# Designing a minibinder for a HepT-like protein from Kuenenia

The target is a HepT-like domain-containing protein from Kuenenia, or possibly one domain of it.

Target sequence: MASSLPARCGTTRGTQADRKNKEEWGEMDKGKFTVLKADIDAQIREIENIYAKLEERRQEENRPTGIESIAYQLHNLYCAFEDLFKIVANTFENNIPNKASYHVELLKRMAISIEGIRPSLMSQESYALLENLRSFRHLFRHAYSYELGARKVRIVIEDSSKRKDIYRKDINTFLDSFLC

Starting binder: SPDIRYMAENLIEILRLIEESGRYPEAMAQLIALLERALEEDDEEGMKRIADAVNDADDDEEYQEVIERFQ

Structure prediction before any mutation:
């Protein structure tokens, strides 16, 4: 696990208004941050492996068995994102007061700031795209026939592929909030 | 936000496919109606709350609980 460069501290006293309002997050221990980043990076690699499988399987999208294989890997993709979200939740959310009353769904929790605990992990754009991926699970689980139609599967793959650039930007923004 | 509206429209399409397959047709129709109302009213917070609740539900009883919450 290599951290190639230390985080660069800001050059001015006043940074963005967000930093001024983020004193409630506190400064994260360097060792804890190193472990968090390593765990996130490893999970991103798993997500990328699943995207690679999806790209390979897209060659079969005109066949019923190909559609089924792609649908399974889309389910796997969402599960891999959930595992990413669990890394963040386990790092920050074990200390939430009155935990029994905090039953917000995991993806939704990643799209909100939890005051005094952590900023949001996902932008609203990433949340919407990931919610589309989660919604696809209903079709996989509840329809009796495979009549998903290649169009819907293709749309979900394309939306998910947009995630490779956007969610990584969101993750980088999240991690940067703990530096300097 | 166009992304939130697209999310709601995508979920409606998925629910219509489930309805068309014959599974939970009354619940699907009612959930679609909730989302369509939120879209018509440009209620983005409603779109997010309804979508989250629908996506967290797994059977007819849970779908009915969502319907009752947002009626």
């Amino acid at each position: 696990m290599a951290s190639s460069l230390p985080a660069r501290c800001g050059t001015t006293r006043g940074t963005q208004a967000d930093r001024k309002n983020k004193e409630e997050w506190g400064e994260m221990d360097k060792g804890k941050f190193t472990v968090l980043k390593a765990d996130i990076d490893a999970q991103i690699r798993e997500i990328e492996n699943i995207y690679a499988k999806l790209e390979e399987r897209r060659q079969e999208e005109n066949r019923p068995t190909g559609i089924e294989s792609i649908a399974y890997q889309l389910h796997n993709l969402y599960c891999a994102f959930e595992d990413l979200f669990k890394i963040v939740a386990n790092t920050f959310e074990n200390n939430i007061p009155n935990k029994a009353s905090y039953h917000v769904e995991l993806l939704k929790r990643m799209a909100i700031s939890i005051e005094g605990i952590r900023p949001s992990l996902m932008s609203q754009e990433s949340y919407a795209l990931l919610e589309n991926l989660r919604s696809f699970r209903h079709l996989f689980r509840h329809a009796y026939s495979y009549e998903l139609g290649a169009r819907k599967v293709r749309i979900v793959i394309e939306d998910s592929s947009k995630r490779k650039d956007i969610y990584r930007k969101d993750i980088n923004t999240f991690l940067d909030s703990f530096l300097c | 936000s166009p992304d939130i509206r697209y999310m709601a429209e995508n979920l409606i399409e998925i629910l219509r496919l489930i309805e068309e397959s014959g599974r939970y047709p009354e619940a699907m129709a009612q959930l679609i109606a909730l989302l369509e109302r939120a879209l018509e009213e440009d209620d983005e917070e409603g779109m997010k709350r309804i979508a989250d609740a629908v996506n967290d539900a797994d059977d007819d009883e849970e779908y009915q609980e969502v319907i009752e919450r947002f009626q």

All structures and binding outcomes here are computed predictions, not experimental measurements.

## 1. N55L

N55L, in the binder's helix 3, is predicted to improve binding. The asparagine hydrogen-bonds to target E131, S135 and H138. Leucine gives up those bonds but lies against R134, S135 and H138, which suggests that a nonpolar surface can serve this polar patch better than hydrogen bonds do. This mutant becomes the template.

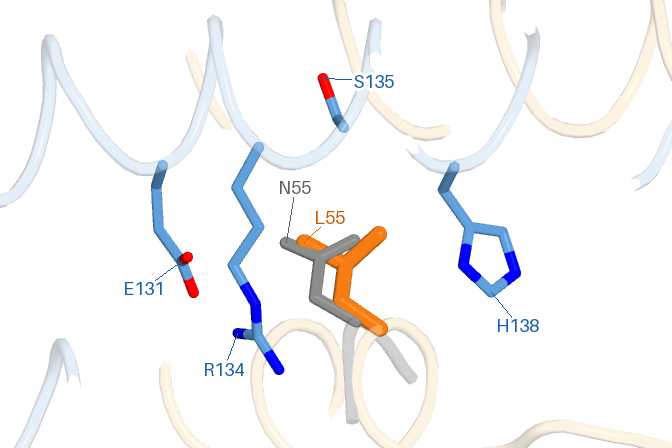
N55L beside target E131, R134, S135 and H138, with the old side chain gray, the new one orange and target residues blue. Dashes in these pictures mark polar contacts in a single prediction; only those that persist from model to model count as bonds in the text.

## 2. D3F

With D3F in helix 1, predicted affinity increases. The aspartate forms a salt bridge with target R163 but also sits near the like-charged E125. Phenylalanine rests against E125 instead, and relief of repulsion plus the new packing probably outweighs the lost bridge. The template is now N55L/D3F.

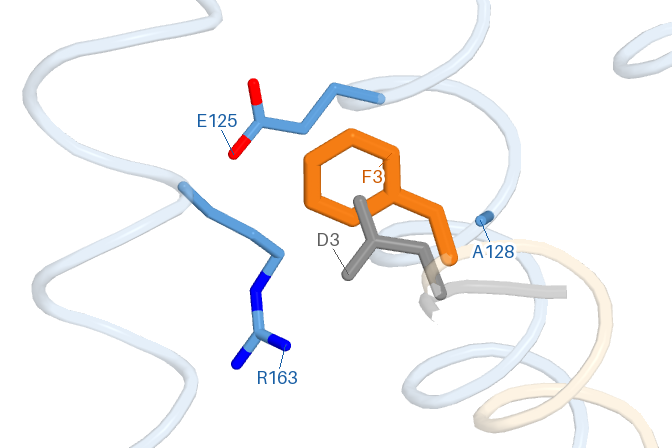
D3F with target E125, A128 and R163.

## 3. A51H

The A51H mutant is predicted to bind much worse. The alanine, in helix 3, only grazes target E131, and with histidine the complex cannot be modelled reliably. There may be too little room for a ring. The template keeps A51.

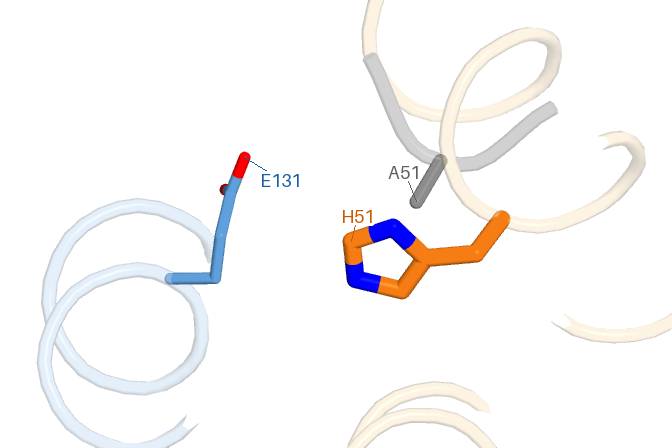
A51H next to target E131.

## 4. I14W

I14W, in helix 1, sharply decreases predicted affinity. Isoleucine nestles against target S135, L139 and K152, whereas tryptophan yields no dependable binding arrangement. The bulky indole probably does not fit among these residues, and it is not kept.

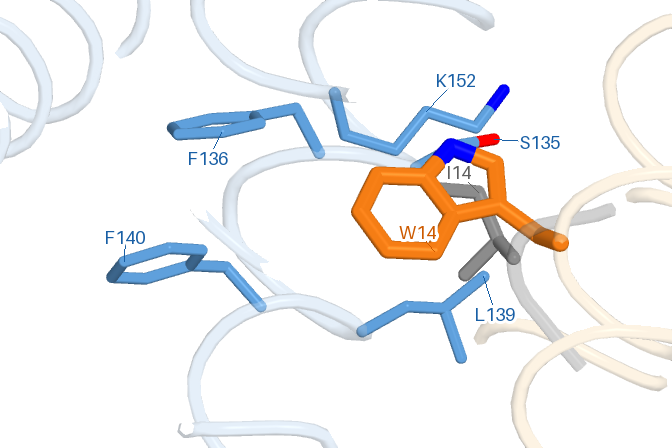
I14W among target S135, F136, L139, F140 and K152.

## 5. I14D

I14D is predicted to bind much better. Aspartate trades the isoleucine's packing for a hydrogen bond to target S135 and a salt bridge with K152, while binder N10 and E13 lose their respective bonds to those residues. Although it held a hydrophobic residue, the site appears to prefer a compact side chain that satisfies the serine and lysine. The template becomes N55L/D3F/I14D.

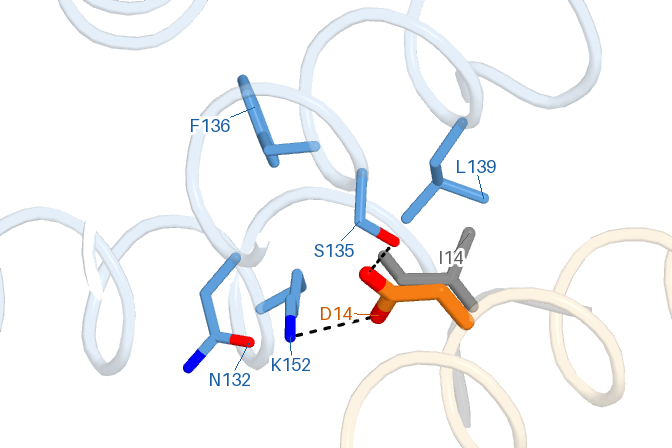
I14D with target N132, S135, F136, L139 and K152.

## 6. M7R

Predicted affinity falls steeply with M7R in helix 1. Methionine lies against target A128 and E131. Arginine forms a salt bridge with E131, but leaves A128 and approaches the positive R134, and binder F3 and I4 lose contacts. The bridge seems a poor exchange for a snug nonpolar fit, so M7 stays.

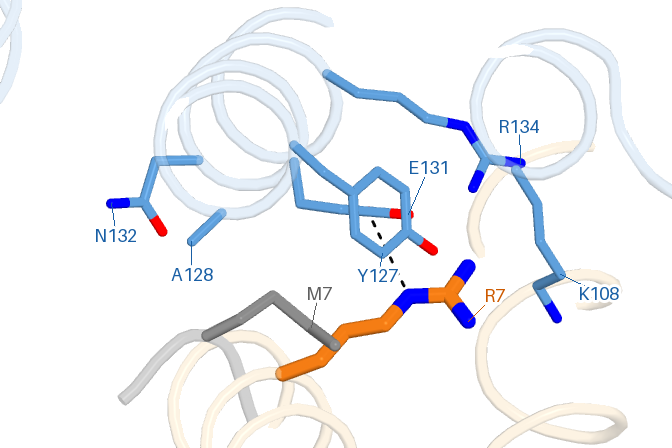
M7R with target K108, Y127, A128, E131, N132 and R134.

## 7. D52N

D52N, in helix 3, leaves predicted binding about the same. The aspartate has a salt bridge and a backbone hydrogen bond with target R134, but lies near the acidic E105 and E131. Asparagine simply touches E105 and K108. Losing attraction and repulsion together may cancel out, and the template is unchanged.

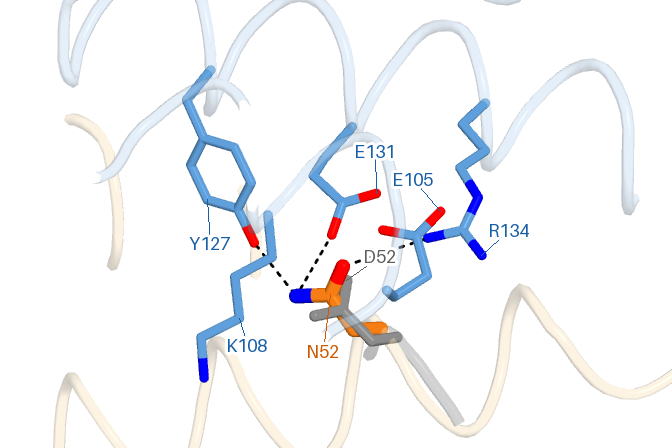
D52N with target E105, K108, Y127, E131 and R134.

## 8. A51I

A51I is predicted to impair binding severely. Isoleucine makes fuller contact with target E131 than alanine does, but binder I4 and K48 lose their hold on target Y127, and binder E45 loses its salt bridge with K108. Together with A51H, this suggests that larger side chains here disturb how the binder sits. Alanine remains.

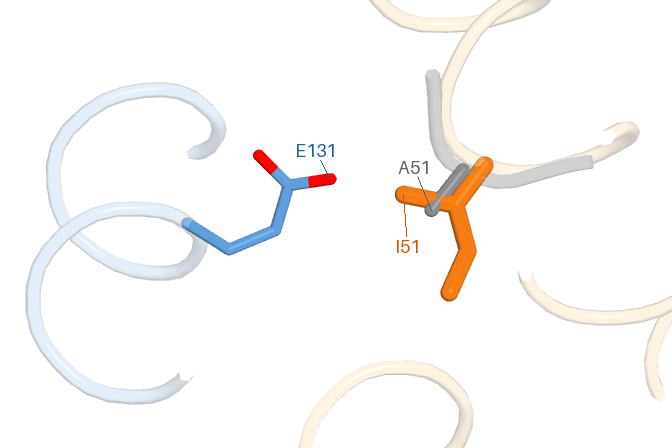
A51I next to target E131.

## 9. V54T

Predicted affinity is essentially unchanged by V54T in helix 3. Valine and threonine are similar in shape, and each only brushes target H138, so the added hydroxyl apparently finds little to do. The template retains valine.

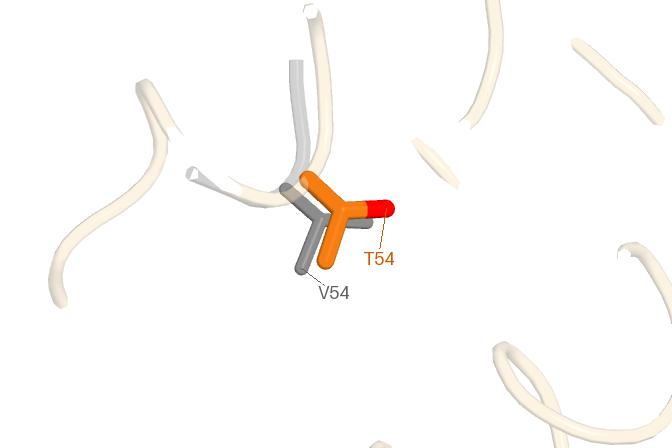
V54T, with no target residue near enough to be drawn.

## 10. D58L

The D58L mutant is predicted to bind far worse. This aspartate, in the loop after helix 3, forms a salt bridge with target R141. Leucine cannot make that bridge, and the mutant has no reliably modelled position on the target. The charge pair is probably an important anchor, and D58 is kept.

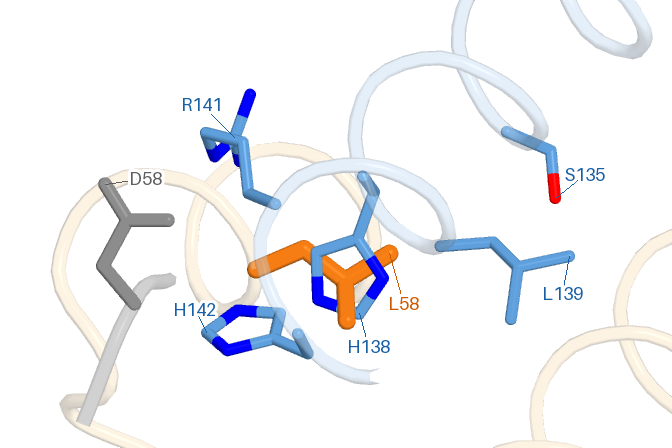
D58L laid onto the template's pose, with target S135, H138, L139, R141 and H142.

## 11. K48E

K48E, in helix 3, has little effect on predicted binding. Both side chains lie against target Y127. Glutamate adds a salt bridge with target K108, but binder E45 loses its own, so the bridge seems merely to change hands. The substitution is not carried forward.

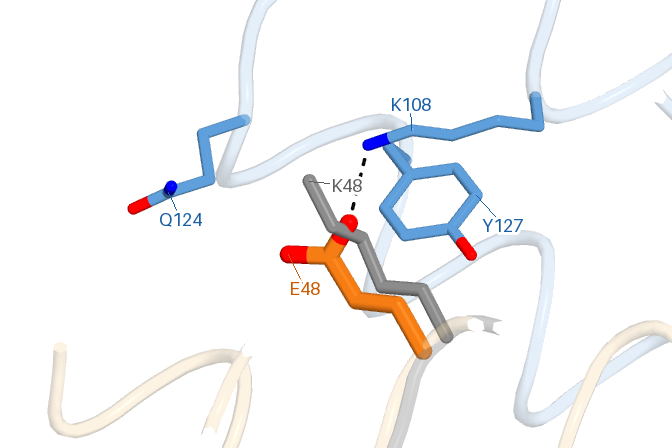
K48E with target K108, Q124 and Y127.

## 12. M7F

M7F greatly decreases predicted affinity. The methionine's fit against target A128 and E131 gives way to a complex too uncertain to interpret. Since arginine also fares badly, the site may need a side chain that is both slender and uncharged. The template keeps methionine.

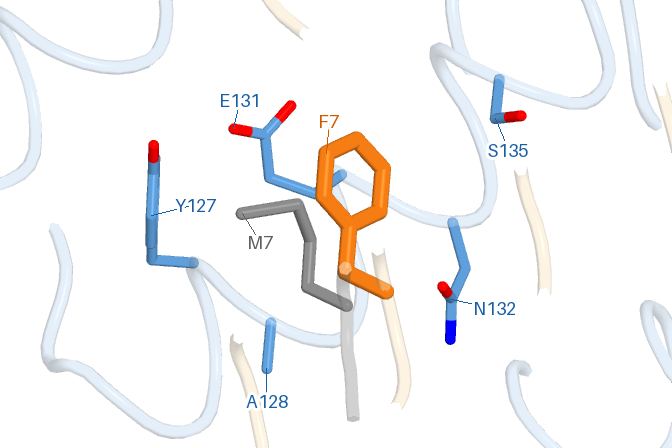
M7F with target Y127, A128, E131, N132 and S135.

## 13. E20R

E20R, late in helix 1, is predicted to bind much worse. The glutamate has no consistent partner, while arginine forms a salt bridge with target E147. Binder S21 and R23 gain contact with target Y144, but at the helix's other end F3 and I4 lose Q124, E125 and Y127. The new bridge may draw the helix out of position, and E20 stays.

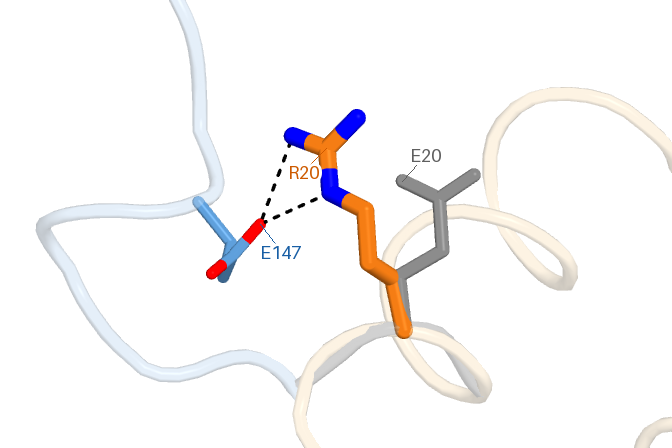
E20R and target E147, with the template laid onto the mutant's pose.

## 14. R23T

With R23T, in the loop after helix 1, predicted affinity holds steady. Threonine, like arginine, touches target H142 and hydrogen-bonds to its backbone, so the long, charged side chain appears dispensable. The template stays as it is.

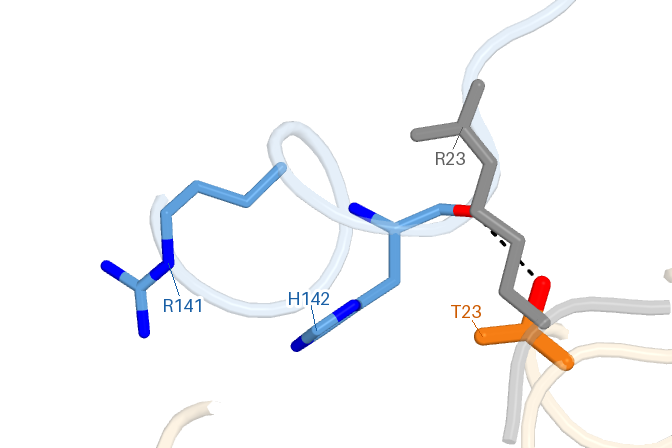
R23T near target R141 and H142.

## 15. N10K

N10K, in helix 1, is predicted to impair binding greatly. Asparagine hydrogen-bonds to target N132 and K152. Lysine loses these bonds and brings a positive charge close to K152, and the contacts of binder F3 and I4 shift. Lost bonding and added repulsion probably both contribute, and N10 is retained.

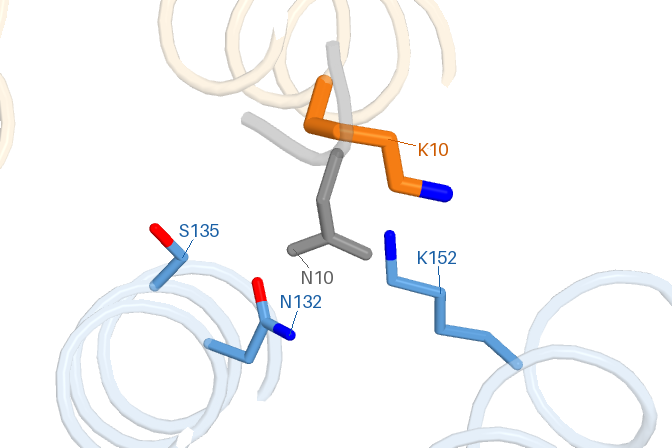
N10K with target N132, S135 and K152.

## 16. L15Y

Predicted affinity drops sharply with L15Y in helix 1. Leucine makes only slight contact with target H138, and the tyrosine mutant gives no trustworthy model of the complex. The contacts do not explain the loss, though the ring might disturb the binder's own packing. L15 remains.

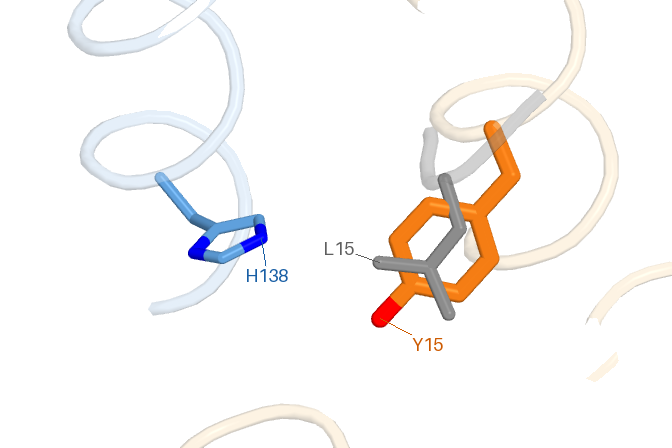
L15Y near target H138.

## 17. Y63H

The Y63H mutant, altered in helix 4, is predicted to bind far worse. Tyrosine lies against target H138 and hydrogen-bonds to both H138 and H142. Histidine keeps only the bond to H138, probably because it is too short to span the pair. New contacts from the binder's S21, R23 and Y24 do not appear to compensate, so Y63 stays.

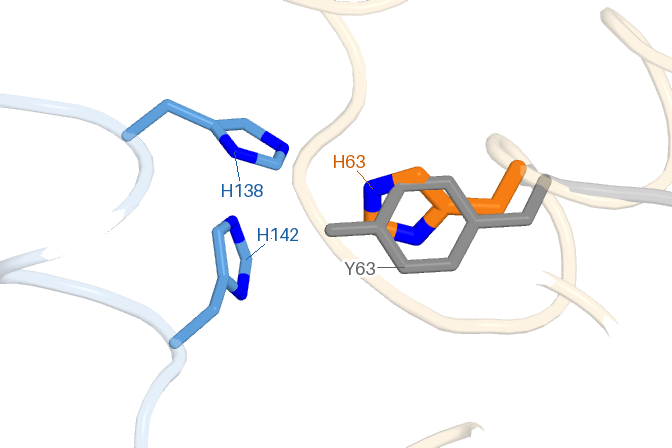
Y63H with target H138 and H142.

## The resulting design

The best design is N55L/D3F/I14D. It is predicted to bind much better than the starting binder, and its interface is modelled with confidence.

Final sequence: SPFIRYMAENLIEDLRLIEESGRYPEAMAQLIALLERALEEDDEEGMKRIADAVLDADDDEEYQEVIERFQ

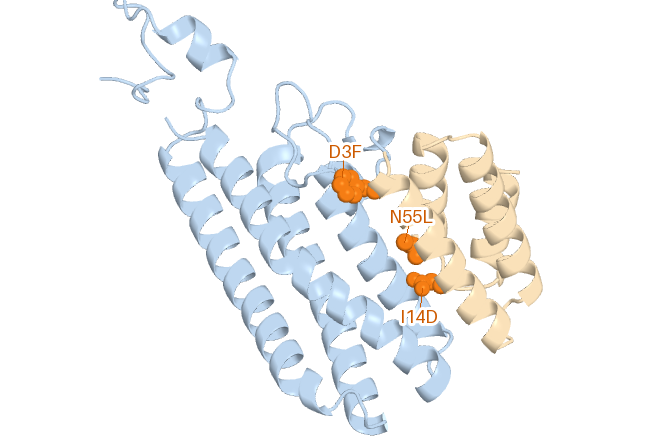
The final complex, with the target pale blue, the binder pale orange and the side chains that differ from the start as orange spheres.

## What this target wants from a binder

Along binder helix 1, the predictions favor phenylalanine over aspartate at position 3, beside target Q124 and E125, and a slender nonpolar methionine at 7, against A128 and E131. They favor a neutral hydrogen-bonding asparagine at 10, facing target N132 and K152. Aspartate at 14, paired with target S135 and K152, brings the largest predicted gain.

Further along the binder, they favor a small residue at 51 and leucine at 55, against target R134, S135 and H138. They also favor an acidic side chain at 58 for target R141, and a tyrosine at 63 that reaches both H138 and H142. Binder positions 23, 48, 52 and 54 each tolerate the one substitution tried, with no clear predicted gain.

The predictions disfavor added bulk at binder positions 7, 14, 15 and 51, positive charge at 7, 10 and 20, and removal of the charge at 58. A new salt bridge is not enough in itself: those made by M7R and E20R come with lost contacts elsewhere and much weaker predicted binding.